# A nanobody against the helices of FliT

Our target is FliT, a bacterial flagellar protein. The site is an almost entirely helical surface that mixes polar, acidic and hydrophobic side chains.

The target: MIGLLASLLDTYATIDTITETLIDALEQNRFELVDDLVDQRADLIELAGVSLKSLGDVSPEPLPNEVSDALTHLISRDQRLRALIVSAVQANDNQLAQVRGSRARLGSYQVHNPDVPELVDRRG

The starting nanobody: QVQLQESGGGLVQSGGSLRLSCAASRNLFLALFMGWYRQAPGNQRELVASITSGGSTQYVDSVKGRFTISRDIAENTVYLQMNSLNPEDTAVYYCKGLFKDTRTLKSYWGKGTQVTVSS

Every structure and binding effect here is computed from modelled interfaces, not measured. Numbering is sequential along each chain, not by an antibody scheme. Mutations are always in the binder, and each design is compared with the parent sequence, the best so far.

## Across the three binding loops

We begin with L32I, K96S and S107Y. Leu32 rests on target Thr14 and Thr17, while Lys96 and Ser107 hydrogen-bond to target Gln40 and Asp36, respectively. In a word, the prediction is worse, and by a lot. No reliable pose emerges; losing two polar contacts may contribute.

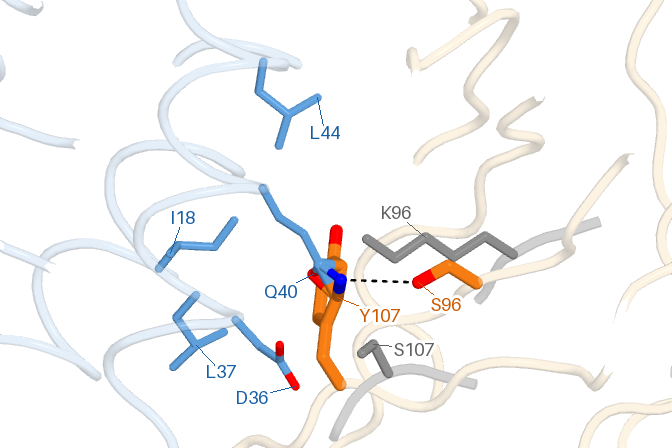
S107Y and K96S near target Asp36 and Gln40, with old side chains gray, new ones orange and target residues blue. Dashes in these pictures mark polar contacts in a single prediction; the text counts only contacts that most of the models share.

Next come F33L, T52N and Q58R. Phe33 lies against target Gln40 and Leu44, Thr52 hydrogen-bonds to target Asp10, and Gln58 to target Ser7, Thr11 and Ser51. This yields a binder predicted to grip far less firmly. Its placement is uncertain, but arginine may fit that polar cluster poorly.

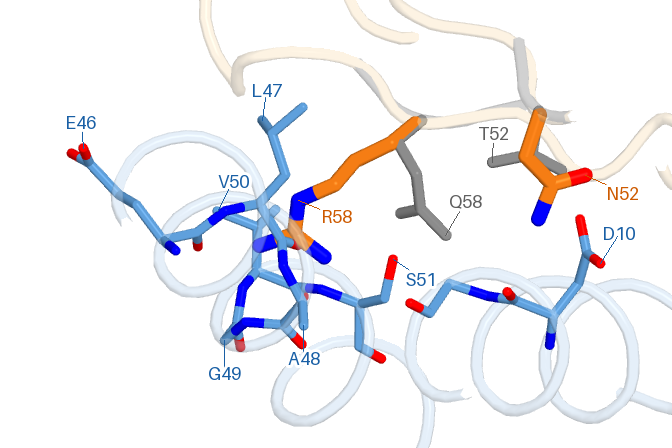
Q58R and T52N, overlaid on the parent's pose, near target Asp10, Thr11 and Ser51.

Thr57 bonds through its backbone to target Ser7, and Leu98 touches target Ile18 and Gln40. Should the binder carry T57H and L98F, its predicted affinity falls steeply. With no dependable pose, I can only suspect that phenylalanine crowds its neighbours.

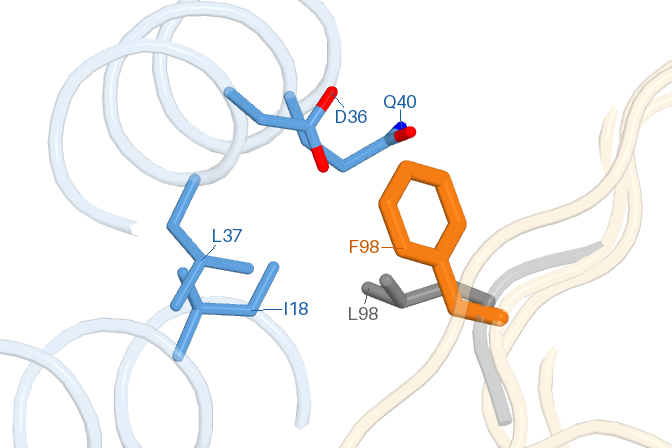
L98F, overlaid on the parent's pose, near target Ile18 and Gln40.

Now take S56Q, Q58H and T104M. Ser56 hydrogen-bonds to target Asp10, Gln58 holds its polar cluster, and Thr104 grazes target Thr21 and Leu33. With these mutations, the modelled binder holds much less firmly. The pose is unresolved; perhaps position 56 lacks room for glutamine.

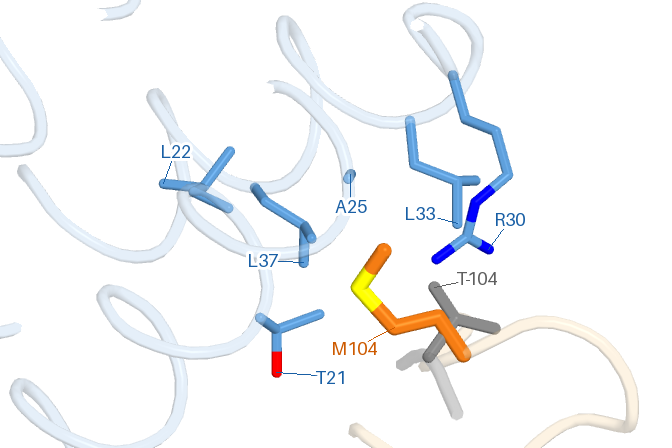
T104M, overlaid on the parent's pose, near target Thr21 and Leu33.

T52I, K96G and L105N replace the partners of target Asp10 and Gln40, plus a leucine lying on target Ile18 and Thr21. Assuming the binder acquires them, the complex is predicted to be less stable. No clear pose results, though asparagine seems a poor match for that hydrophobic patch.

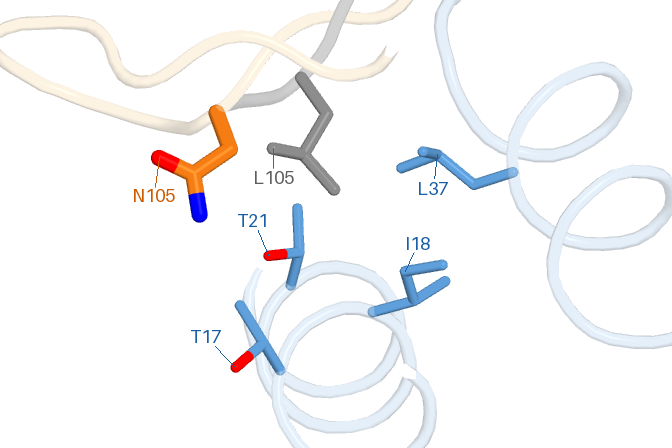
L105N near target Ile18 and Thr21.

Here we examine F33Y, Q58N and L105V, altering the ring on target Leu44, the glutamine reaching target Ser51 and the leucine on target Ile18. Predicted binding is greatly diminished. The model finds no convincing arrangement, leaving the cause open.

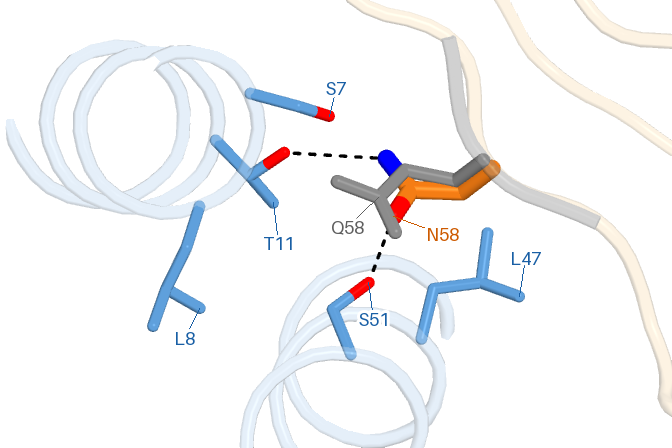
Q58N near target Ser7, Thr11 and Ser51.

## Around target Asp10, Thr11 and Gln40

Consider F33W, S56G and Y59W. Phe33 covers target Gln40 and Leu44, Ser56 touches target Ser7 and Asp10, and Tyr59 skims target Leu47 and Val50. My one-word summary of the prediction is better. Trp33 additionally reaches target Thr14, Gly56 bonds to Asp10 through its backbone, and Trp59 stays peripheral. The larger ring at 33 plausibly fills more space between the helices, though no mutation is isolated. All three carry forward.

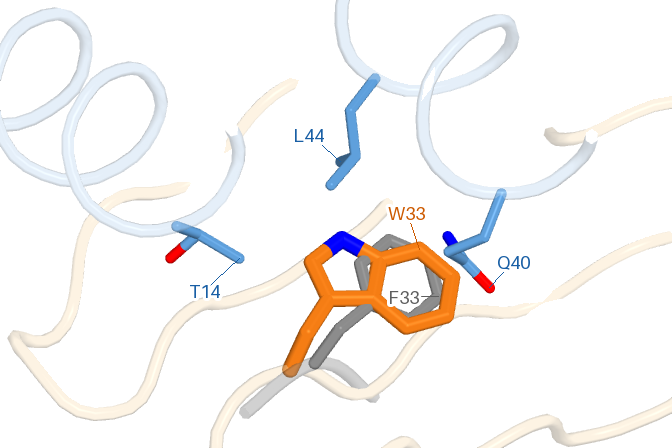
F33W with target Thr14, Gln40 and Leu44.

G56L and L98W replace that glycine at target Asp10 and the leucine on target Ile18. The resulting binder is expected to grip far more weakly. No trustworthy pose appears, and extra bulk at either position could be responsible.

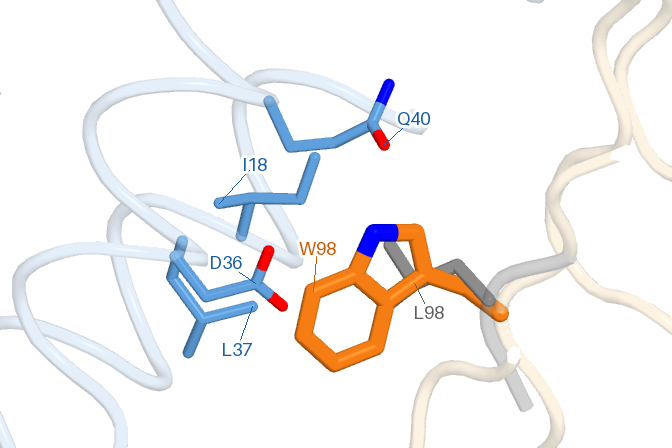
L98W, overlaid on the parent's pose, near target Ile18 and Gln40.

Gln58 now bonds to target Thr11, Ser51 and the Ser7 backbone, while Trp59 brushes target Leu47 and Val50. Should the binder carry Q58S and W59F, its predicted affinity rises sharply. Ser58 keeps only the Thr11 bond and its packing on target Leu47; Phe59 remains marginal. Elsewhere, Trp33 gains a hydrogen bond to target Gln40 as Lys96 loses one, and Lys64 bonds to target Ser54. Perhaps the smaller residues let the binder settle more comfortably. Both join the parent sequence.

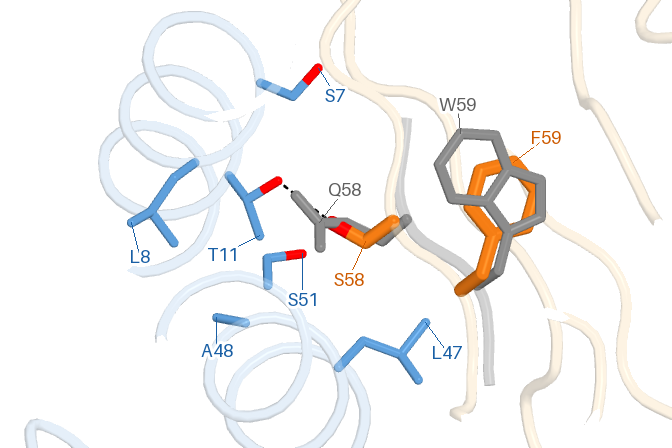
Q58S and W59F near target Thr11, Leu47 and Ser51.

## The rim and the centre

In the next design, F59Y, T102G and R103G change one residue skimming target Leu47 and two without lasting target contacts. With them, the modelled binder holds about as firmly. Contacts are essentially unchanged, suggesting tolerant positions, and the parent sequence stays.

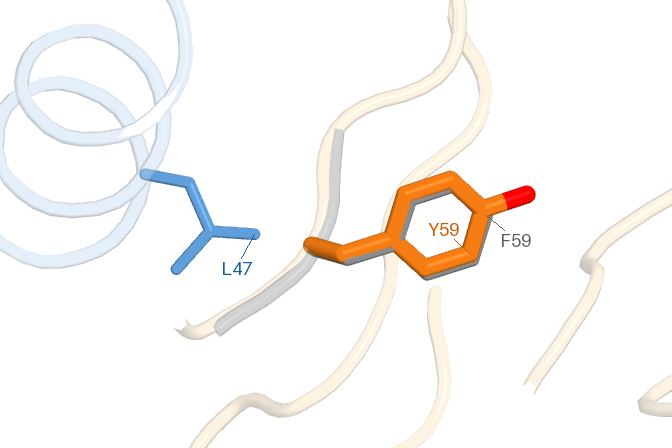
F59Y beside target Leu47.

Then come W33F, F59E and S107L. Trp33 spans target Thr14, Gln40 and Leu44, Phe59 is peripheral, and Ser107 hydrogen-bonds to target Asp36 and Gln40. Assuming these mutations, the predicted complex is much less stable. Phe33 loses Thr14 and the Gln40 bond, Glu59 makes no lasting contact, and Leu107 merely leans on Gln40. Ser58 also releases target Thr11. Neither phenylalanine nor leucine has a side-chain hydrogen-bond donor, which may explain part of the loss.

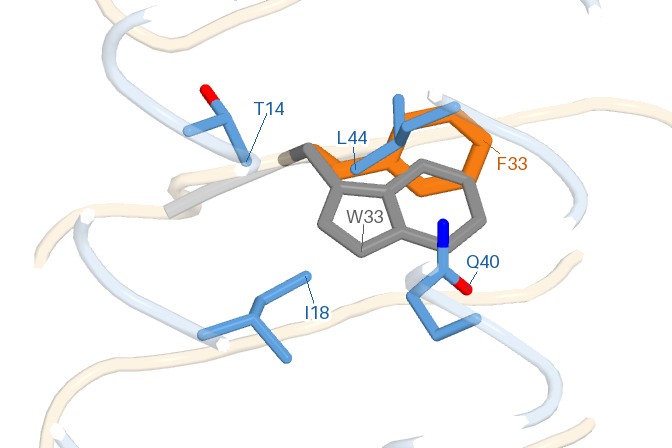
W33F with target Thr14, Gln40 and Leu44.

Let's examine L32Q, T52L and F59M. Leu32 sits on target Thr14 and Thr17, Thr52 now just grazes target Asp10, Thr11 and Thr14, and Phe59 skims target Leu47. Computed binding drops heavily, with no credible pose. Glutamine may spoil the nonpolar packing, or leucine may crowd position 52.

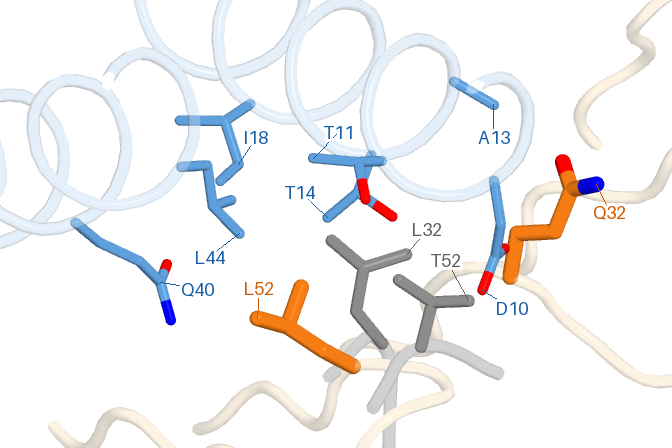
T52L and L32Q near target Asp10, Thr11 and Thr14.

Now for F29S, G55A and L98S. Phe29 has no lasting contact, Gly55 brushes target Asp10, and Leu98 lies against target Ile18, Leu37 and Gln40. In a word, the forecast is better. Ser29 and Ala55 add no contacts, but Ser98 hydrogen-bonds to Gln40. Meanwhile, binder Leu32 reaches Ile18, Leu105 reaches Leu37, and Thr104 meets target Leu33. A small residue at 98 may let its neighbours close in, consistent with the earlier aromatic substitutions. The trio carries forward together.

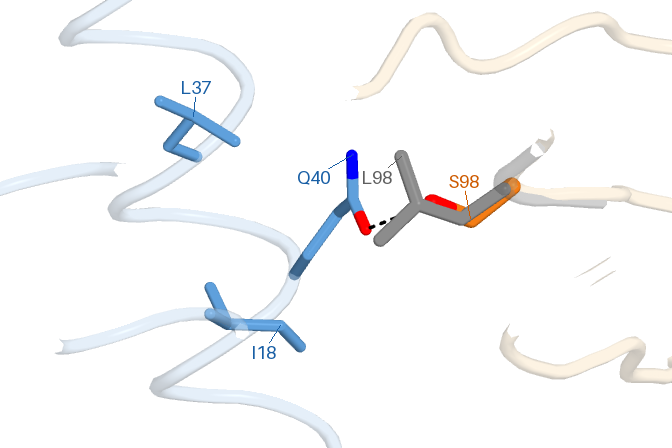
L98S with target Ile18, Leu37 and Gln40.

We revisit F59Y and R103G, with Phe59 still skimming target Leu47 and Arg103 now near the like charge of target Arg30. This yields a binder predicted to grip about as firmly. Tyr59 stays marginal and Gly103 makes no lasting contact, so any repulsion was probably minor. We keep the parent sequence.

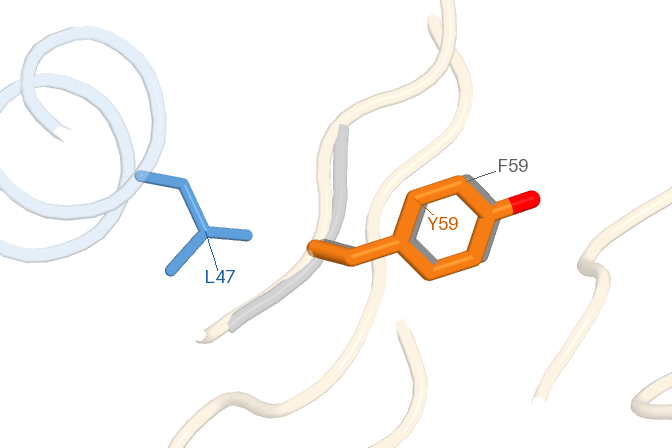
F59Y next to target Leu47.

## Contacts with target Thr11 and Ile18

Ala55 grazes target Asp10, Ser58 bonds to target Thr11, and Ser107 to target Asp36. Should the binder carry A55M, S58E and S107Y, its predicted affinity holds roughly steady. Met55 stays peripheral, Glu58 bonds to Thr11 and target Ser51, and Tyr107 lies on Asp36 and target Leu33. But Leu32 leaves target Ile18, and Thr104 leaves Leu33. Gains and losses may cancel; the parent sequence remains.

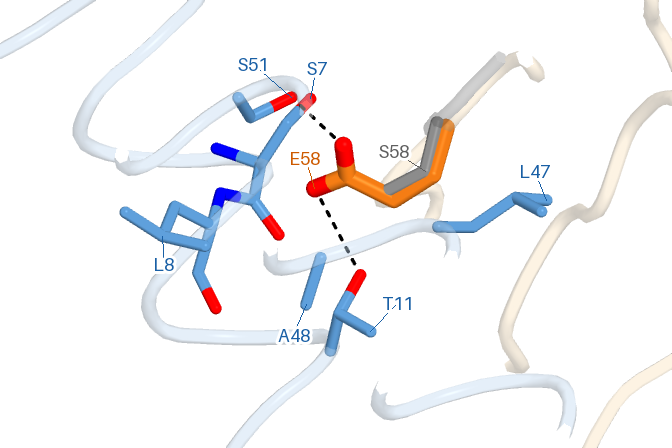
S58E with target Thr11, Leu47 and Ser51.

S50D and L105I change a serine brushing target Leu44 and Leu47 and a leucine covering target Ile18, Thr21 and Leu37. With them, the modelled hold is far weaker. The same contacts persist, so they don't explain it. Burying aspartate's charge beside leucines could be costly, as could isoleucine's different branching.

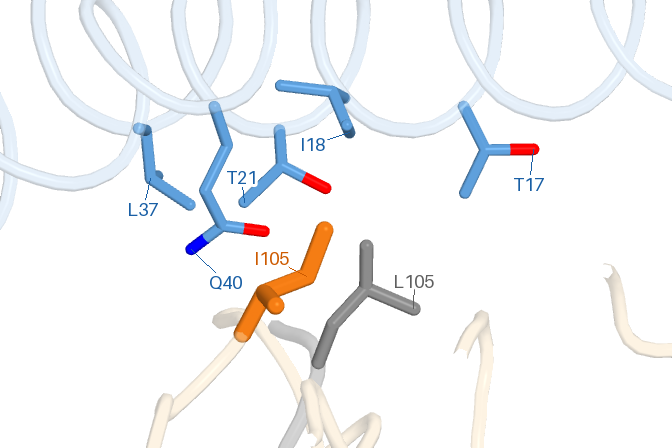
L105I with target Ile18, Thr21 and Leu37.

T57H and S58W replace the residues bonded to target Ser7 and Thr11. Assuming the binder acquires both, the complex is expected to be less stable. His57 preserves the backbone bond, while Trp58 touches target Leu47 but loses Thr11. Lys64 loses its bond to target Ser54, and Lys96 its salt bridge with target Asp36. The bulky ring may shift the whole binder.

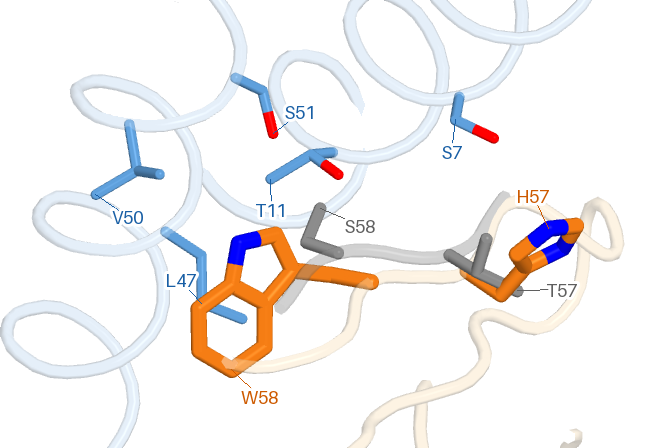
S58W and T57H near target Ser7, Thr11 and Leu47.

## What this surface asks for

The best design carries F29S, F33W, G55A, S56G, Q58S, Y59F and L98S. It has a confidently modelled interface and is predicted to bind far better than the start.

Its sequence: QVQLQESGGGLVQSGGSLRLSCAASRNLSLALWMGWYRQAPGNQRELVASITSGAGTSFVDSVKGRFTISRDIAENTVYLQMNSLNPEDTAVYYCKGSFKDTRTLKSYWGKGTQVTVSS

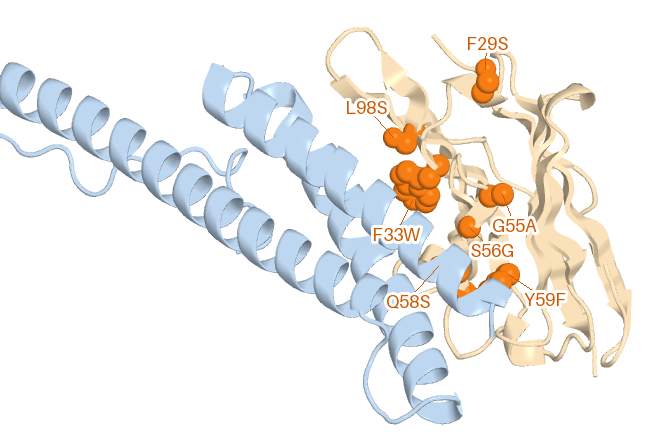
The final complex, with the target pale blue, the binder pale orange and side chains that differ from the start as orange spheres.

Because mutations came in groups, individual preferences are inferences. The predictions favor tryptophan at binder position 33, spanning target Thr14 and Leu44 while bonding to Gln40, and leucines at 32 and 105 around target Ile18. They favor small residues nearby: glycine at 56 against target Asp10, serine at 98 for target Gln40, and serine at 58 for target Thr11, where glutamate also appears tolerable.

The favored design also keeps binder Lys96 and Ser107 on target Asp36, Tyr37 on target Asp43, and Lys64 on target Ser54. Positions 102 and 103 accept glycine, and 59 takes phenylalanine or tyrosine. The predictions argue against bulk at 56 and 98, tryptophan at 58, aspartate at 50, and replacing Leu32, Thr52 or Leu105.